Substitutions in a minibinder against a DnaD domain-containing protein

The target is a DnaD domain-containing protein from Bacillaceae, possibly just one domain of it: MNLKNLSEEEKNLIYSADPFQMTQTILNSNLRGLEKISIESIKSMNLLPVEVVNVLLVYFYSEYAGQVYNRNDLKRLYHLWASAGIRTYEDALEMTERDIHSELGYRP

The starting design, our first lead, is an 89-residue minibinder: DYLSRREREEILRDSEEEKESIMREAYEYRRDMSPRAIRTIRRFRRAYREFVRYVREGSPRSEIERKLEKVIDLRFELARMIAEIRRRQ

Folding the sequences together gives this model.
Amino acid sequence: MNLKNLSEEEKNLIYSADPFQMTQTILNSNLRGLEKISIESIKSMNLLPVEVVNVLLVYFYSEYAGQVYNRNDLKRLYHLWASAGIRTYEDALEMTERDIHSELGYRP
Amino acid sequence: DYLSRREREEILRDSEEEKESIMREAYEYRRDMSPRAIRTIRRFRRAYREFVRYVREGSPRSEIERKLEKVIDLRFELARMIAEIRRRQ
């Protein structure tokens, strides 16, 4: 799934999918227990609309594809977007053009 | 508020698999480990044991999640150190 060139079906999925369904689609696999716990934590925070959460999920997993990453950073990114007042699909898309490593504080 | 028995069994099984995987990698690269990496291994093992204890004792979900966060952070630190060692070879 490419956030810069989404089909209508992909856009519909972003607006409608449960975060578990979204994550399974992104990873093309069933979630295991630790991933389930992470996604359940995200769902329980209830600070962001589901379409913003789903954009965040696509962004996170695409930027870290094939890399060592910290699962806790998903929750940190969620809080960063919530604190920044990200409340719409369009706001979320704008955030995905940033460098994720800088957002999470890994760059000096 | 609390994990079900099934949820506890699943998280213990999955976390054990992830712990064994990273410990196997750590052993493979043990000869190249810095003192900081060795300390991270010890901290990871301690955090993992505490997490397991909290799950087995039926602690509230929020407390288990807090302990798991520490395990995940330490696992990431260790995985990053191992990846750096591997890159230099």
């Amino acid at each position: 799934m490419n956030l810069k060139n989404l089909s209508e079906e992909e856009k519909n999925l972003i607006y409608s999918a449960d975060p578990f369904q979204m994550t399974q689609t992104i990873l093309n696999s069933n979630l295991r227990g630790l991933e389930k716990i992470s996604i359940e934590s995200i769902k329980s925070m209830n600070l962001l609309p589901v379409e913003v959460v789903n954009v965040l999920l696509v962004y996170f997993y695409s930027e870290y594809a094939g890399q060592v990453y910290n699962r806790n950073d998903l929750k940190r990114l969620y809080h960063l977007w919530a604190s920044a007042g990200i409340r719409t699909y369009e706001d979320a898309l704008e955030m995905t053009e940033r460098d994720i490593h800088s957002e999470l504080g890994y760059r000096p | 508020d609390y994990l079900s028995r099934r949820e506890r069994e699943e998280i213990l099984r999955d976390s054990e698999e992830e712990k064994e995987s990273i410990m196997r990698e750590a052993y493979e690269y043990r000869r190249d480990m810095s003192p900081r990496a060795i300390r991270t291994i010890r901290r990871f093992r301690r955090a993992y044991r505490e997490f397991v204890r909290y799950v087995r004792e039926g602690s509230p979900r929020s407390e288990i999640e807090r302990k798991l966060e520490k395990v995940i952070d330490l696992r990431f630190e260790l995985a990053r150190m191992i990846a750096e060692i591997r890159r230099r070879q």

The structures are computed, and every verdict on binding is a prediction from them, not a measurement.

The site has two parts. Binder helix 1 lies against target Arg32, Gly33, Leu34, Lys36 and Ile37, a hydrophobic patch edged with positive charge, with target Glu40 nearby. Binder helix 3 mainly meets a second stretch of the target, including Val68, Tyr69, Asn70, Arg71, Asn72 and Arg76.

1. Problem: Binder Glu18, in helix 1, rests against target Leu34 and forms a salt bridge with target Arg71. How does E18D change affinity for the target? Solution: It probably lowers it, so the starting design stays. Asp18 pairs with target Arg71 and Arg32 but leaves Leu34, and binder Glu17 loses its bridge to Arg32. The shorter side chain seems to disturb this network, despite some new packing by binder Ile11 and Asp14.

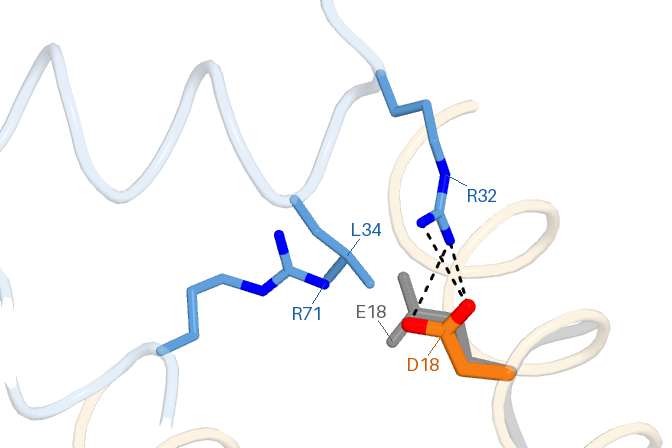
E18D, with the old side chain gray, the new one orange, and target Arg32, Leu34 and Arg71 blue. In every panel, a dashed line is a polar contact in that particular model; a bond that most other predictions lack is treated as absent in the text.

2. Problem: Binder Glu18 bridges to target Arg71, while binder Asp73, in helix 3, hydrogen-bonds to target Asn70 and Asn72 and pairs with target Arg76. Would E18I+D73S likely compromise the binder's hold? Solution: Yes, likely severely. The mutant cannot be placed reliably on the target and is dropped. Removing acids that face arginines is a plausible cause, though the two effects cannot be separated.

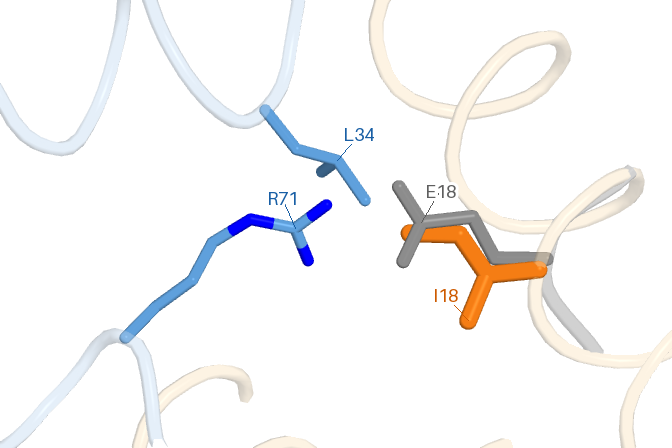
E18I overlaid on the earlier design's pose, with target Leu34 and Arg71.

3. Problem: E18Y alone puts an aromatic ring where binder Glu18 meets target Leu34 and Arg71. In which direction does affinity shift? Solution: Downward; it likely drops sharply, and no dependable pose emerges. The current lead stands. With aspartate and tyrosine both falling short, this position appears to need glutamate's reach as well as its charge.

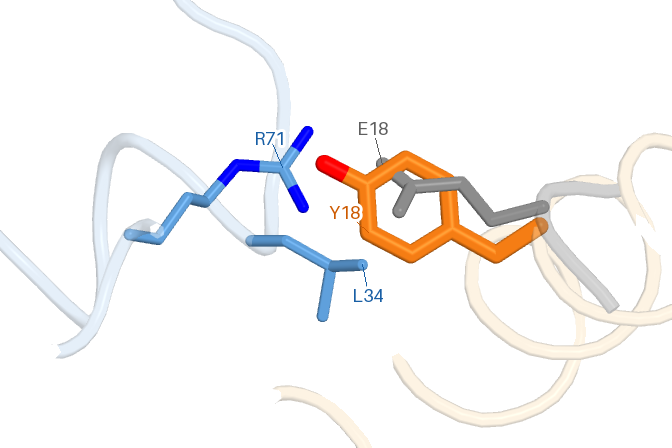
E18Y overlaid on the earlier design's pose, beside target Leu34 and Arg71.

4. Problem: In binder helix 3, Phe76 lies against target Val68, Tyr69 and Asn70, while binder Arg80 only grazes target Val68 and Tyr106. What happens to binding if we go with F76R+R80A? Solution: Predicted binding gets much weaker, the pose is uncertain, and the mutant is discarded. Trading a packed ring for a positive charge near a basic surface is the likelier culprit, but neither substitution is tested alone.

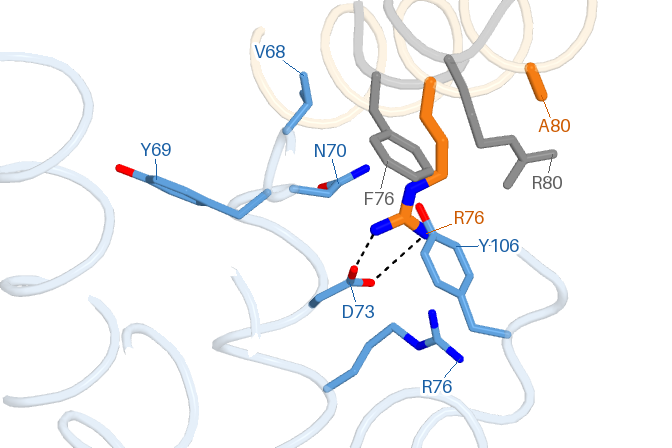
F76R+R80A with target Val68, Tyr69, Asn70, Asp73, Arg76 and Tyr106.

5. Problem: Binder Ile11, in helix 1, nestles against target Leu34 and Ile37. How does I11F change affinity? Solution: It probably lowers it greatly, so Ile11 stays. The model offers no trustworthy contacts to inspect. Phenylalanine is also hydrophobic, which suggests that the trouble is shape: a large, rigid ring may not fit between these helices.

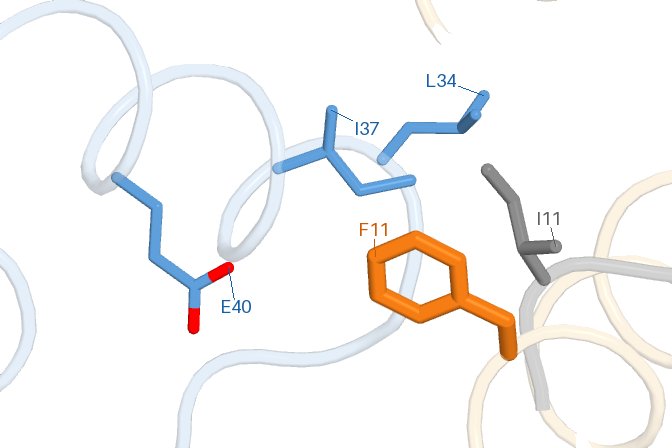
I11F with target Leu34, Ile37 and Glu40.

6. Problem: Binder Ser15, in helix 1, touches target Leu34, and binder Phe76 covers target Val68, Tyr69 and Asn70. Would S15E+F76L likely compromise the hold? Solution: Yes, likely by a wide margin, and neither substitution is kept. With no reliable pose, we can only infer that a charge beside the target's leucine, the loss of the aromatic face, or both are costly.

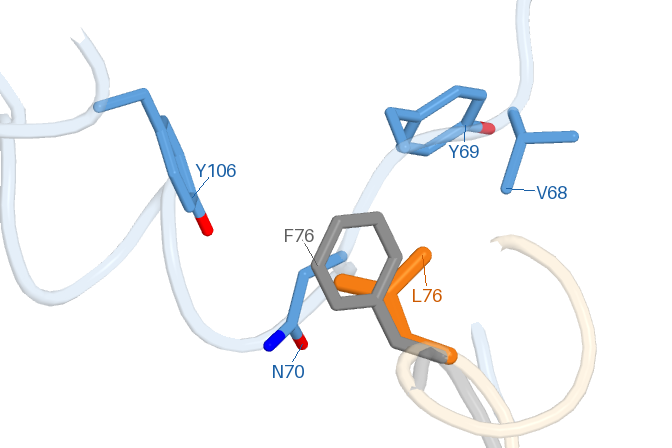
F76L overlaid on the earlier design's pose, with target Val68, Tyr69, Asn70 and Tyr106.

7. Problem: Binder Gly58 sits in a loop and makes no lasting contact with the target. In which direction does G58R shift affinity? Solution: In neither; affinity is likely about unchanged, and the current lead remains. Arg58 finds no steady partner either, presumably because the loop lies away from the interface.

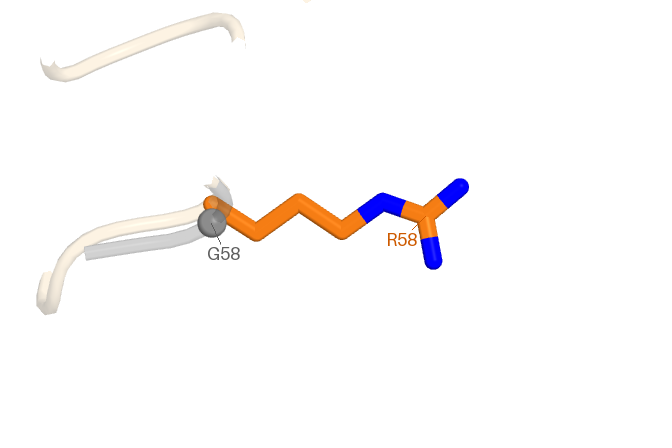
G58R, with no target residue near enough to draw.

8. Problem: Binder Glu69, in helix 3, touches target Asn72, hydrogen-bonds to it through the backbone and pairs with target Lys75. Binder Phe76 rests on target Val68, Tyr69 and Asn70. What happens with E69S+F76M? Solution: Binding is expected to get much weaker, so the mutant is set aside. Ser69 hydrogen-bonds to target Asn72 but gives up the salt bridge, and Met76 meets the same residues as the ring did. Binder Leu3 replaces Ile11 against target Ile37. The lost charge or the flexibility of methionine could be responsible; touching the same neighbors need not mean fitting them equally well.

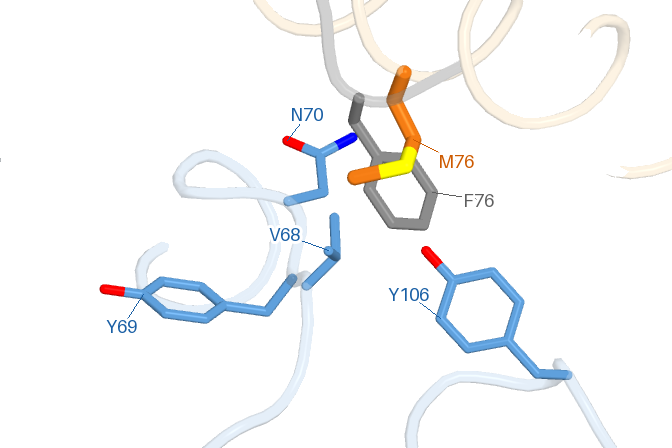
F76M with target Val68, Tyr69, Asn70 and Tyr106.

9. Problem: Binder Asp14, in helix 1, leans on target Arg32, forms a salt bridge with it and hydrogen-bonds to the backbone of target Gly33. How does D14E change affinity? Solution: It probably raises it, and this mutant becomes the current lead. Glu14 keeps those interactions, adds packing against target Gly33 and Leu34, and hydrogen-bonds to the Leu34 backbone. Binder Glu10 trades its bridge to target Lys36 for a bond to the Gly33 backbone, and binder Glu18 leaves Leu34. The extra methylene plausibly lets the carboxylate cap the start of the target helix, where backbone amides lack partners.

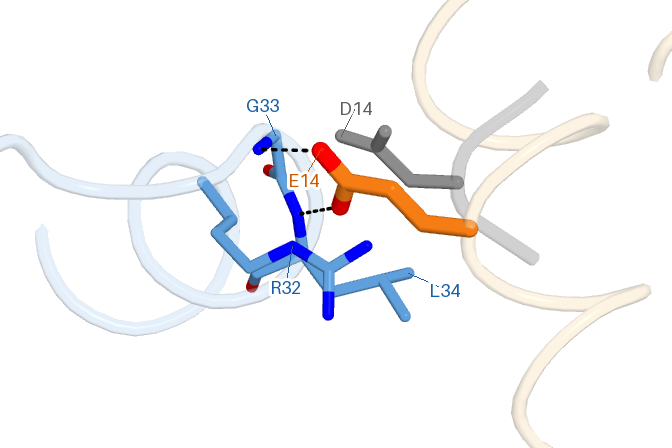
D14E with target Arg32, Gly33 and Leu34.

10. Problem: Binder Glu14 now engages target Arg32, Gly33 and Leu34, while binder Phe76 contacts target Val68, Tyr69, Asn70 and Tyr106. Would E14S+F76N likely compromise the hold? Solution: Yes, likely severely; the mutant has no convincing pose and is dropped. Serine is probably too short to cap the helix, and asparagine lacks the ring's broad surface, so either half of the interface may suffer.

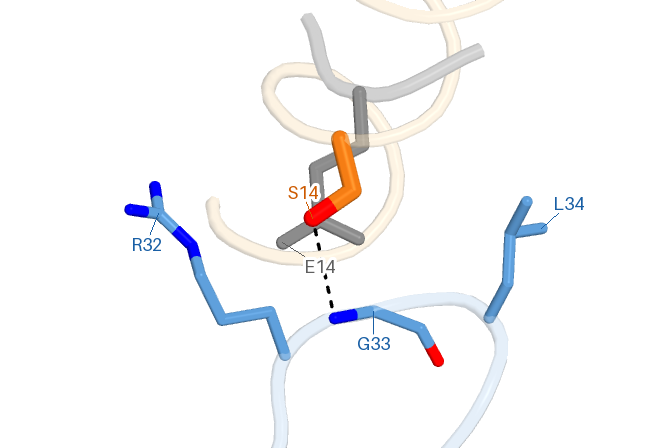
E14S with target Arg32, Gly33 and Leu34.

11. Problem: Binder Ile11 sits against target Gly33, Leu34 and Ile37, and binder Asp73 links to target Asn70, Asn72 and Arg76. Which way does I11Y+D73E shift affinity? Solution: Downward, likely steeply, leaving the pose unresolved and the current lead in place. The result echoes I11F and fits the idea that a ring crowds this spot, although the longer acid may contribute.

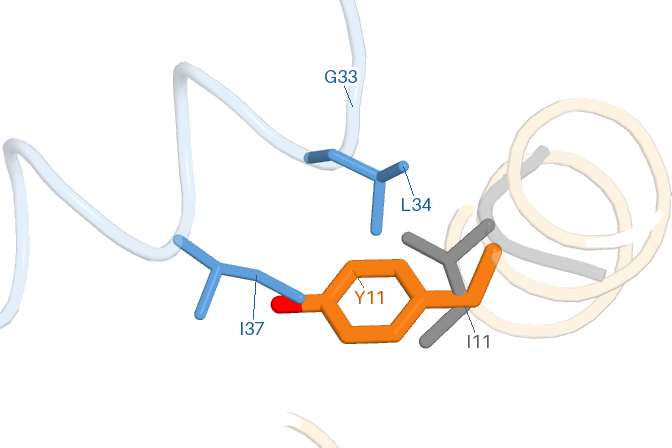
I11Y overlaid on the earlier design's pose, with target Gly33, Leu34 and Ile37.

12. Problem: In helix 1, binder Glu10 touches target Gly33 and hydrogen-bonds to its backbone, while binder Glu17 pairs with target Arg32. What happens if we go with E10Q+E17K? Solution: Predicted binding gets far weaker, and both glutamates stay. No reliable complex emerges. Neutralizing one acid and reversing the other probably makes this helix a poorer match for target Arg32 and Lys36.

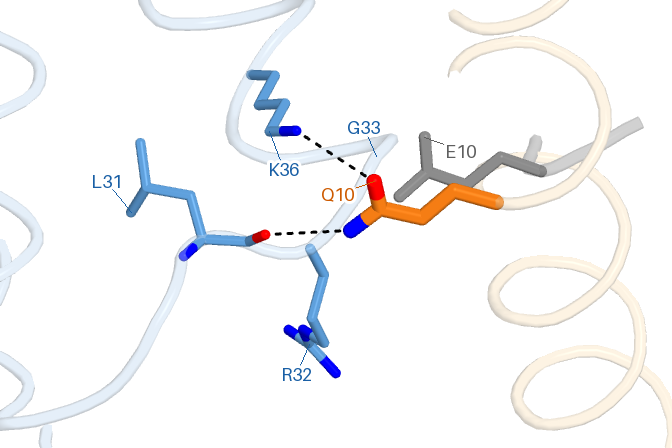
E10Q with target Leu31, Arg32, Gly33 and Lys36.

13. Problem: Binder Phe44, in helix 2, has no steady target partner, whereas binder Phe76 lies on target Val68, Tyr69, Asn70 and Tyr106. How does F44Y+F76Y change affinity? Solution: It probably raises it, and both substitutions enter the current lead. Tyr44 stays off the interface, and Tyr76 keeps the ring's contacts except target Tyr106. Binder Glu10 regains target Lys36, binder Glu18 adds a bridge to target Arg32, and binder Glu69 switches from target Lys75 to Arg76. Preserved aromatic packing with rearranged salt bridges may explain the gain, but neither tyrosine can be credited alone.

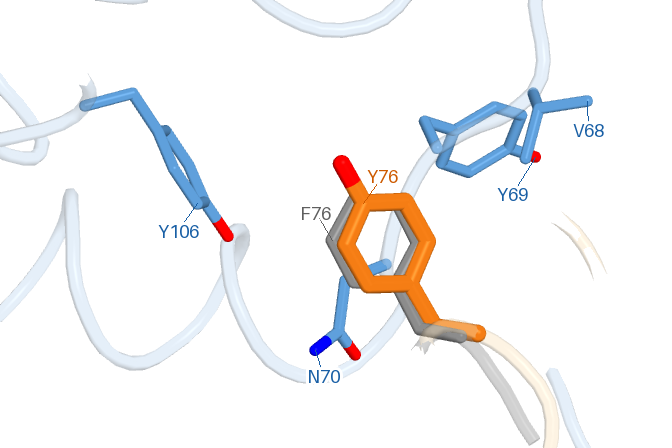
F76Y with target Val68, Tyr69, Asn70 and Tyr106.

14. Problem: Binder Glu10 bonds to the backbone of target Gly33 and pairs with target Lys36; binder Asp73 engages target Asn70, Asn72 and Arg76. Would E10W+D73E likely compromise the hold? Solution: Yes, likely badly, so the current lead is unchanged. Trp10 touches target Gly33 but loses the hydrogen bond and salt bridge, while Glu73 keeps aspartate's partners. That points toward position 10, yet D73E has now appeared in two poor mutants and cannot be cleared.

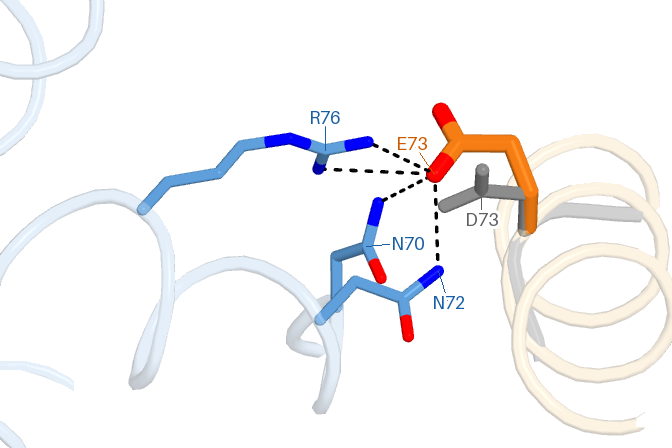
D73E with target Asn70, Asn72 and Arg76.

15. Problem: In helix 3, binder Arg61 pairs with target Glu40, while binder Glu69 pairs with target Arg76 and makes a backbone hydrogen bond to target Asn72. In which direction does R61I+E69Q shift affinity? Solution: Downward; it likely drops a long way, and the mutant is not kept. Ile61 loses steady contact, and Gln69 holds target Asn72 without a salt bridge. Helix 1 also sheds contacts, including that of binder Ile11 with target Leu34. The lost charge pairs may help seat the whole binder, and a new one between binder Glu65 and target Lys75 apparently cannot compensate.

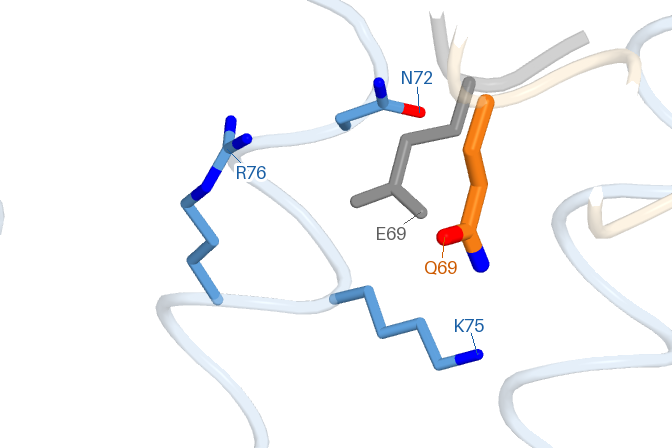
E69Q with target Asn72, Lys75 and Arg76.

16. Problem: In helix 1, binder Glu7 lies near the similarly charged target Glu40, and binder Ser15 now just brushes target Leu34. What happens with E7L+S15T? Solution: Predicted binding improves, and the mutant becomes the current lead. Leu7 settles against target Gly33, Lys36 and Ile37, and Thr15 against target Leu34. Relief of charge repulsion and fuller cover of the hydrophobic patch are likely reasons, though each substitution's share is unknown.

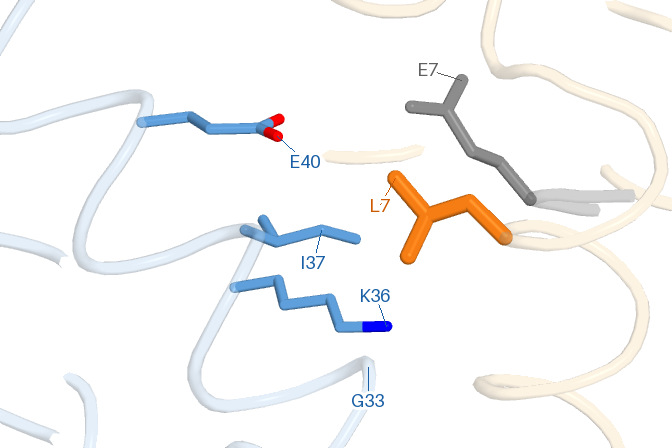
E7L with target Gly33, Lys36, Ile37 and Glu40.

17. Problem: Binder Glu16, in helix 1, and Ser62, in helix 3, make no persistent target contacts. How does E16K+S62A change affinity? Solution: It probably leaves it about unchanged, and the current lead stays. Neither Lys16 nor Ala62 engages the target, which may be why even a charge reversal is tolerated.

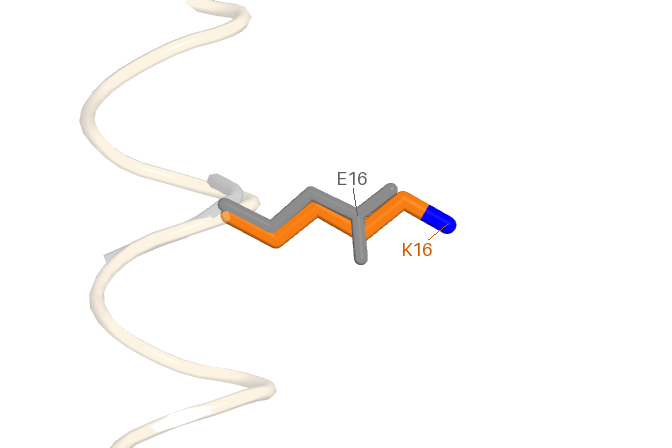
E16K, with no target residue near enough to draw.

The best design carries E7L+D14E+S15T+F44Y+F76Y. Its interface is modeled with confidence, and it is predicted to bind far better than the start: DYLSRRLREEILRETEEEKESIMREAYEYRRDMSPRAIRTIRRYRRAYREFVRYVREGSPRSEIERKLEKVIDLRYELARMIAEIRRRQ

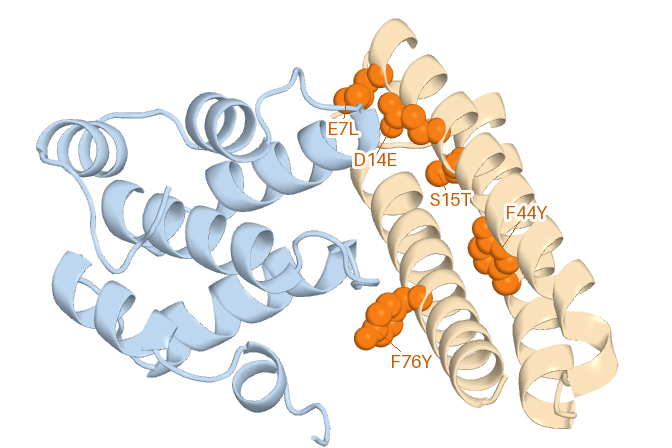
The final complex, with the target pale blue, the binder pale orange and side chains that differ from the start as orange spheres.

What, then, does this target want? On binder helix 1, the predictions favor modest side chains with nonpolar surface, Leu7, Ile11 and Thr15, over the patch around target Leu34 and Ile37. They favor glutamates alongside: binder Glu14 reaching the backbone of target Gly33 and Leu34, binder Glu10 facing target Lys36, and binder Glu18 between target Arg32 and Arg71. The evidence is most direct at positions 11, 14 and 18, where single substitutions are tested.

On binder helix 3, judging from paired substitutions, they favor an aromatic ring at position 76 against target Val68, Tyr69 and Asn70, acids at 69 and 73 facing target Asn72 and Arg76, and binder Arg61 opposite target Glu40. They argue against rings at binder positions 11 and 18, shorter acids at 14 and 18, a nonaromatic residue at 76, and removing the charges that complement the target's own.